Interviewer: The target is a virulence factor domain-containing protein from Alphaproteobacteria: MAEVTVVYWRDIPAQVIVGRGRKGAKRQLAERFEKAIDRCAMRVGAAGTDAYLAEWRRGEPYEVPGTPEEAAAREAERLEAAYDQDRLKALIENDGRDATAGEPAGIETTGSTGGES

The starting nanobody, numbered sequentially like the target, is: QVQLQESGGGLVQAGGSLRLSCTTSGFNFRFADLSWFRQAPGEEREFVGAIEWRLGDTDYADSVKGRFTISRDNAKNTFYLQMNSLKTEDTAVYYCAARRNGRGYDEEDYDYWGQGTQVTVSS

Co-folded model of the target and the binder:
């Protein structure tokens, strides 16, 4: 079993880390994730500041079968499939956060109120 | 194309300080493992130190621990090696290096290397 930690900027994944130190493995996600994070950081005014660095976080560790190298590759592929271009665009448009802290309805208001800001 | 470029090398007296810079282009080093290596005359290239750029974790070879510090500047795509209390044994060509994936600090795991900058420490 190998212990996996995913590194995120806000809710955008960037890297898979498996194990620790010299015997562990790391796998960067595809370049589009790097670009999404950079674009989001610029959009929210965090780029090039300590605020940008403060948004990096470790996800909750979990265990998977296999060697560190196998697990890192497999988990990176899984994340790349789960985070397609449409999902990354939605994350960028929502300040790098999944649409909800449990409420997706706030995203699709169709303009029925007519009260635009 | 990926490019790494060191600067800041030169001649310095023992006990002195020097700061090396490694500027990246064509490569978002914020998403790579970044390290410093050095090669003294007649020796193999050896690991000096590394930074995990996102979370700021650093690691150093025992021979430089406490004297050398790695830092980064997000806005400039640059990371630094601050070398204090220099000794003649620190004389070497210093290289910055990057990789997207890998483990350990063996030079074979690094995909991109700078041209190197000479540091000479005189007595």
């Amino acid at each position: 079993m190998a212990e996996v930690t995913v590194v995120y900027w806000r809710d955008i994944p960037a890297q898979v880390i498996v194990g620790r130190g010299r015997k562990g493995a790391k796998r960067q996600l595809a370049e589009r994730f790097e670009k999404a994070i950079d674009r989001c950081a610029m959009r929210v005014g965090a780029a090039g500041t300590d605020a940008y660095l403060a948004e990096w976080r470790r996800g909750e560790p979990y265990e998977v079968p296999g060697t560190p190298e196998e697990a890192a590759a497999r988990e990176a592929e899984r994340l790349e499939a789960a985070y397609d271009q449409d999902r990354l665009k939605a994350l960028i448009e929502n300040d790098g956060r999944d649409a909800t802290a449990g409420e997706p309805a706030g995203i699709e208001t169709t303009g029925s109120t007519g009260g635009e800001s | 194309q990926v490019q790494l470029q060191e600067s800041g090398g030169g001649l310095v007296q023992a006990g002195g300080s020097l700061r090396l810079s490694c500027t990246t282009s064509g490569f978002n080093f914020r998403f790579a493992d970044l390290s410093w290596f050095r090669q003294a005359p007649g020796e193999e290239r050896e690991f000096v130190g590394a930074i995990e750029w996102r979370l700021g974790d650093t690691d150093y070879a025992d021979s430089v621990k406490g004297r050398f510090t790695i830092s980064r500047d997000n806005a400039k795509n640059t990371f630094y090696l601050q070398m204090n209390s220099l000794k003649t044994e620190d004389t070497a060509v210093y290289y910055c290096a990057a990789r997207r994936n890998g483990r350990g600090y063996d030079e074979e795991d690094y995909d991109y290397w700078g041209q190197g900058t000479q540091v000479t420490v005189s007595s």

Designer: All structures and binding outcomes here are computed predictions, not assay results.

Interviewer: In the binder's CDR3, Arg103 forms a salt bridge with target Glu69, while Gly102 and Gly104 only graze the target. Is G102L/R103S/G104A neutral for binding?

Designer: Yes, it is predicted to be about neutral, so the starting design remains the current lead. The pose shifts, losing salt bridges to target Glu69 and Lys26. Binder Asp59 now meets target Arg22, perhaps compensating.

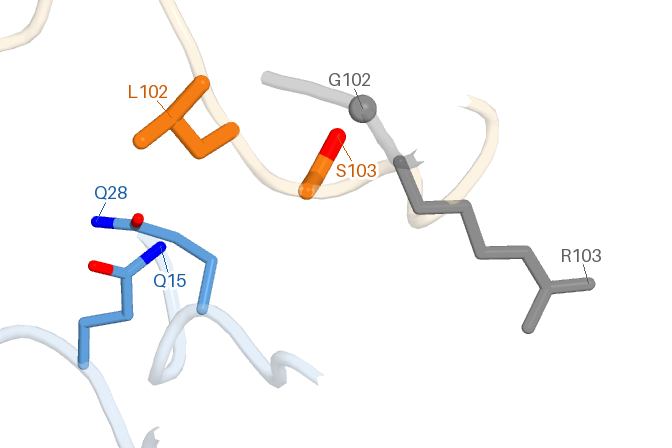
R103S/G102L near target Gln15 and Gln28, with the old binder overlaid on the new pose, old side chains gray, new ones orange and target residues blue. The close-ups each come from a single predicted structure, whose polar contacts are dashed; a bond that most other predictions lack is treated as absent in the text.

Interviewer: Binder Arg54, in CDR2, contacts target Gln15, Gln28 and Trp56, while Asn101 and Arg103 engage target Arg27, Gln28 and Glu69. What is your verdict on R54M/N101W/R103Y?

Designer: Unfavourable; predicted binding goes down. No reliable pose emerges, so blaming lost polar contacts is only a guess.

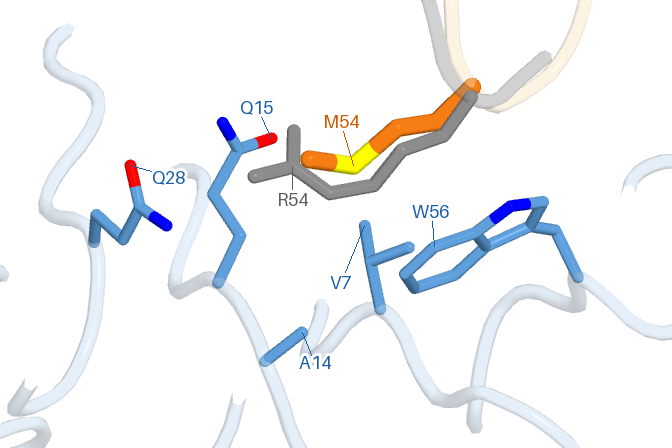
R54M beside target Gln15, Gln28 and Trp56.

Interviewer: What does R54H/R103N, replacing those same arginines, do to binding?

Designer: It strengthens predicted binding, making this variant the current lead. Binder His54 rests against target Trp56, and Asn103 hydrogen-bonds to target Arg27 while touching Glu69. A compact ring may suit the tryptophan, but neither swap is isolated.

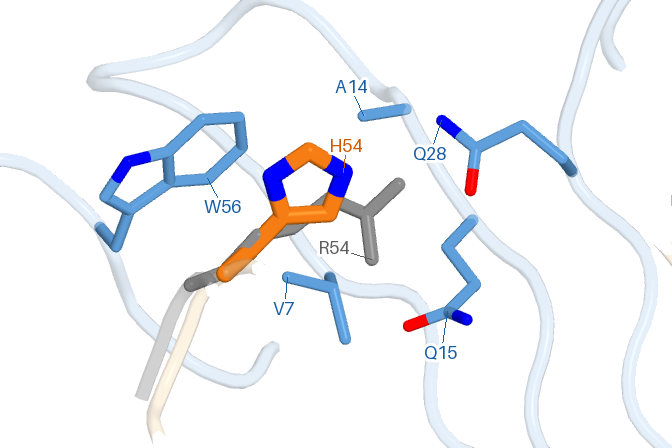
R54H with target Gln15, Gln28 and Trp56.

Interviewer: Binder Phe31, in CDR1, grazes target Gln28, Arg100 leans on it, and Gly102 bonds through its backbone to target Lys26 and Arg27. Is F31V/R100G/G102V neutral?

Designer: No, it is predicted to be very detrimental, with no dependable pose. Valine may disturb backbone pairing that glycine allows, though the other swaps could contribute.

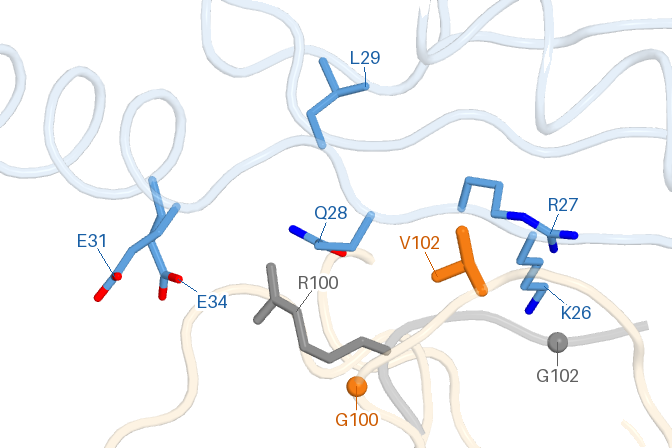
G102V/R100G overlaid on the earlier pose, near target Lys26, Arg27 and Gln28.

Interviewer: Binder Asp57 pairs with target Arg58, and Phe31 still skims target Gln28. How do you judge F31D/D57E?

Designer: Very unfavourable; predicted binding falls sharply, and the binder cannot be placed confidently. Charge at position 31 may be unwelcome, or the longer glutamate may fit poorly.

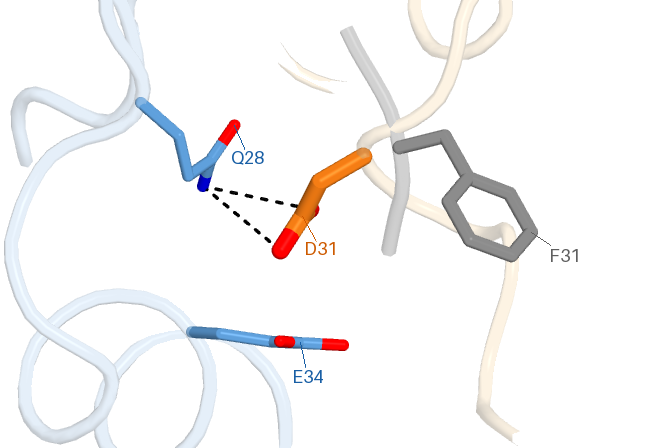
F31D near target Gln28 and Glu34.

Interviewer: Binder Asn28 has no lasting contact, Glu52 brushes target Gln15 and Lys26, and Asn103 touches target Arg27 and Glu69. What does N28T/E52N/N103R do?

Designer: It strengthens predicted binding and becomes the current lead. Binder Asn52 and the Ala32 backbone both hydrogen-bond to target Gln15, plausibly helping. Thr28 makes no stable contact, and Arg103 only light ones.

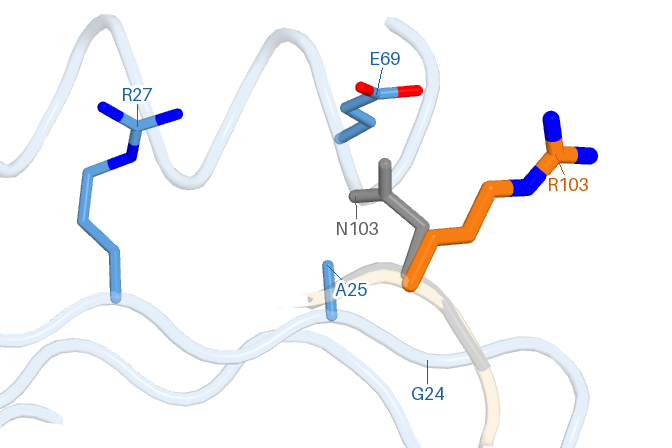
N103R near target Arg27 and Glu69.

Interviewer: Binder Ala32 also sits against target Lys26, while Asn101 touches target Arg27 and bonds to the Gln28 backbone. Is A32V/N101Y neutral?

Designer: No, it is highly detrimental in the prediction. Binder Tyr101 keeps target Arg27 but loses the hydrogen bond. Val32 touches target Gln15 and Lys26 through Gln28, so the extra bulk may crowd that strand.

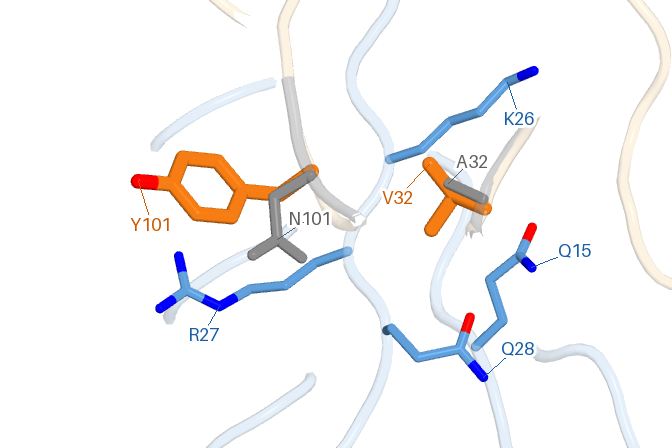
A32V/N101Y with target Gln15, Lys26, Arg27 and Gln28.

Interviewer: Binder Asn52 bonds to target Gln15, and His54 contacts target Gln15, Gln28 and Trp56. Your verdict on N52D/H54R?

Designer: Neutral; predicted binding is roughly flat, and the current lead stays. Binder Asp52 forms a salt bridge with target Lys26, and Arg54 bonds to both glutamines, but Ala32 loses its hydrogen bond. Gains and losses may cancel.

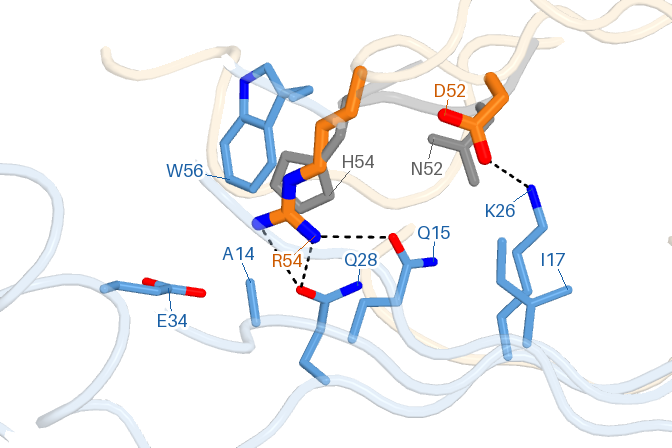
H54R/N52D beside target Gln15, Lys26, Gln28 and Trp56.

Interviewer: What does T28N/H54R do, replacing that histidine and the binder's unengaged Thr28?

Designer: It greatly weakens predicted binding. The pose shifts, with binder Arg54 pairing with target Glu34. Binder Arg30 and Ala32 lose hydrogen bonds, which may explain the drop.

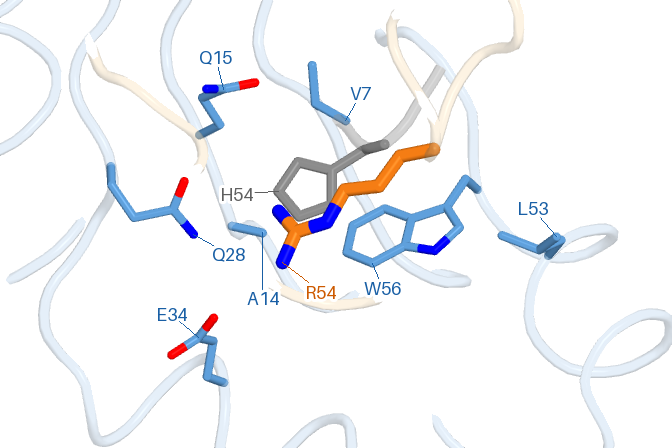
H54R near target Gln28, Glu34 and Trp56.

Interviewer: Binder Tyr105 lies against target loop residues Gly21 and Arg22. Is changing it along with the same histidine, H54I/Y105T, neutral?

Designer: No, expected binding is far weaker. Binder Ile54 keeps target Trp56 but cannot hydrogen-bond to Gln28, and Thr105 retains only target Arg22. Lost polarity and reduced loop coverage could both matter.

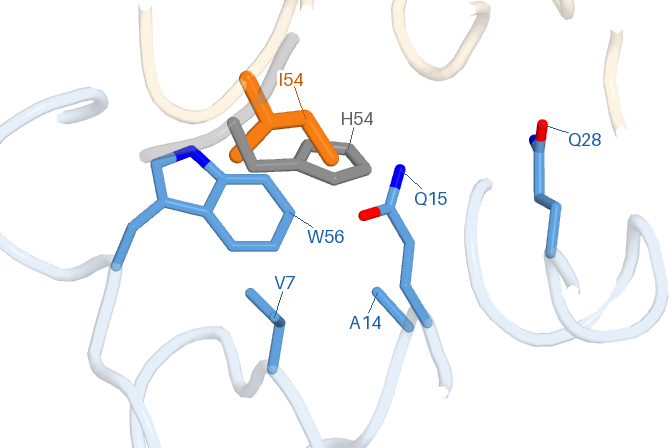
H54I with target Gln15, Gln28 and Trp56.

Interviewer: Binder Arg30 engages target Glu34, Asp38, Tyr52 and, like His54, Trp56. How do you rate R30K/H54L?

Designer: Unfavourable; computed binding goes down. Binder Lys30 hardly reaches the target, and Leu54 lies against target Val7 and Trp56. That greasy contact probably cannot repay the lost polar bonds.

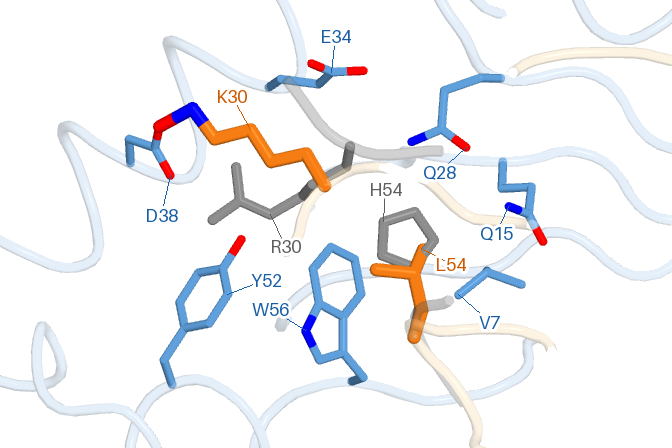
H54L/R30K near target Val7, Glu34, Asp38 and Trp56.

Interviewer: Binder Leu55 nestles against target Val7, Trp56, Arg57 and Arg58. Asp59 grazes target Gly21, and Gly102 pairs backbones with target Lys26. What does L55I/D59N/G102V do?

Designer: It weakens predicted binding severely, leaving no trustworthy pose. Both variants containing G102V fare this way, which suggests glycine matters without proving it.

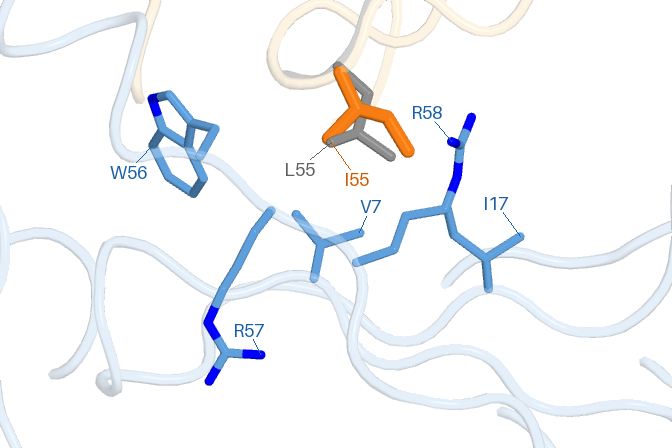
L55I beside target Val7, Trp56, Arg57 and Arg58.

Interviewer: In the binder's CDR1, Arg30 pairs with target Asp38, Phe31 skims target Gln15 and Gln28, and Ala32 contacts target Gln15 and Lys26. Is R30Y/F31M/A32E neutral?

Designer: No, it is predicted to be strongly detrimental. Without a credible pose, contacts cannot explain it, though glutamate may overfill alanine's space.

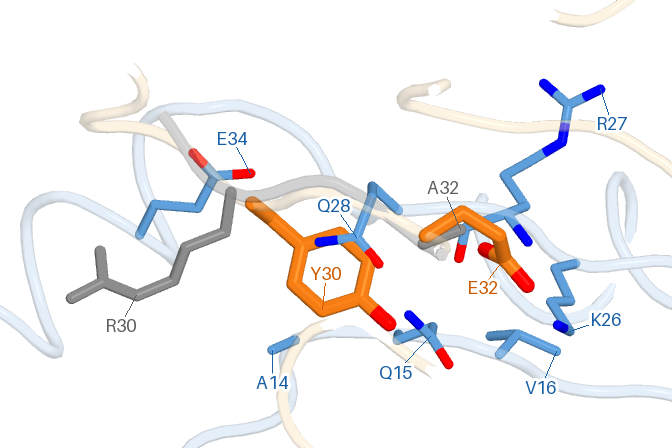
R30Y/A32E overlaid on the earlier pose, near target Gln15, Lys26 and Glu34.

Interviewer: Back to the binder's unengaged Thr28, and Asn52 and His54 beside target Gln15. Your verdict on T28N/N52D/H54R?

Designer: Unfavourable; predicted binding drops. Binder Asp52 again pairs with target Lys26, perhaps softening the loss seen with T28N/H54R. Only T28N separates this from the neutral N52D/H54R, so threonine seems preferable here, although its contacts do not show why.

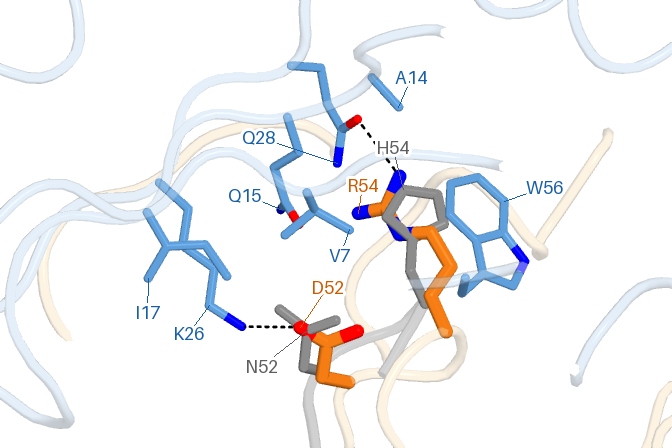
H54R/N52D with target Gln15, Lys26, Gln28 and Trp56.

Interviewer: Binder Leu55 covers target Val7 and Trp56 through Arg58, while CDR3's Glu107 has no persistent contact. What does L55M/E107A do?

Designer: It strengthens predicted binding and becomes the current lead. Met55 covers the same patch, and Ala107 stays unengaged. The binder's Arg30 and Ala32 backbones now bond to target Gln28, and His54 to target Glu34, although Arg30 releases target Glu34, Asp38 and Tyr52. Flexible methionine may let the loops resettle, but removing the charge could also help.

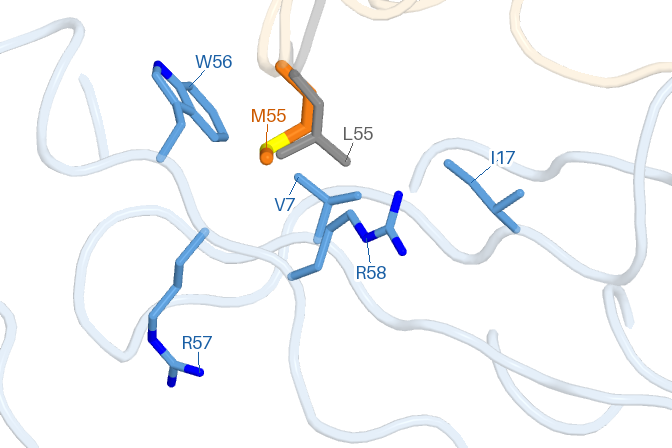
L55M beside target Val7, Trp56, Arg57 and Arg58.

Interviewer: Binder Asn52 bonds to target Gln15, and Asp57 pairs with target Arg58. Is N52D/D57R neutral?

Designer: No, modelled binding is much weaker. Binder Asp52 gains target Lys26, but Arg57 puts positive charge against target Arg58. Repulsion replacing a salt bridge is the likely cause.

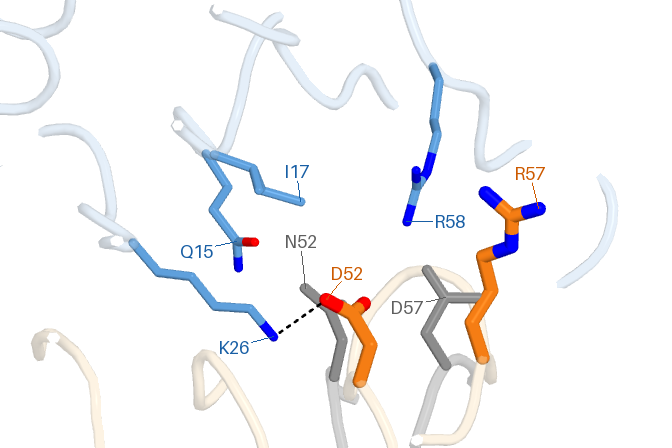
N52D/D57R near target Gln15, Lys26 and Arg58.

Interviewer: Which design is best overall?

Designer: The one carrying N28T/E52N/R54H/L55M/E107A, predicted to bind far better than the start, with a confidently modelled interface: QVQLQESGGGLVQAGGSLRLSCTTSGFTFRFADLSWFRQAPGEEREFVGAINWHMGDTDYADSVKGRFTISRDNAKNTFYLQMNSLKTEDTAVYYCAARRNGRGYDAEDYDYWGQGTQVTVSS

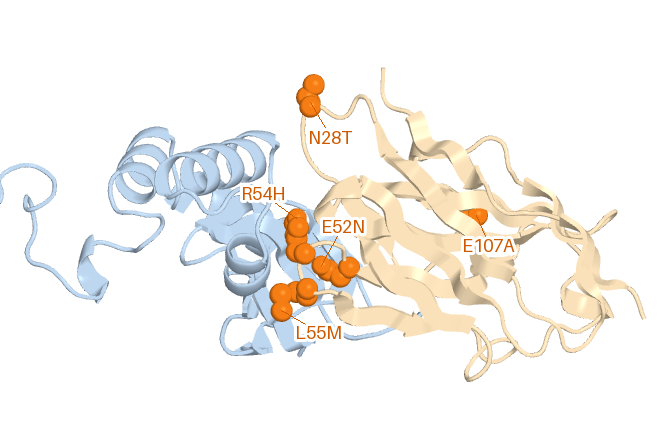
The final complex, with the target pale blue, the binder pale orange and side chains differing from the start as orange spheres.

Interviewer: What does this target want from a binder?

Designer: In the binder's CDR2, the predictions favour a small polar residue at 52 for target Gln15, histidine at 54 for target Trp56 and Glu34, a flexible hydrophobic chain at 55 near target Val7, and aspartate at 57 facing target Arg58.

They also favour backbone bonds from CDR1 and CDR3 to the target's Gly24 to Leu29 stretch, with binder Ala32 and Gly102 staying small and Asn101 polar. Binder Asp33 and Arg103 add salt bridges to target Lys26 and Glu69.

Since swaps come in groups, individual preferences are inferences, but the predictions argue for keeping binder Thr28 and avoiding bulk at 32, 101 and 102, purely hydrophobic chains at 54, and positive charge at 57.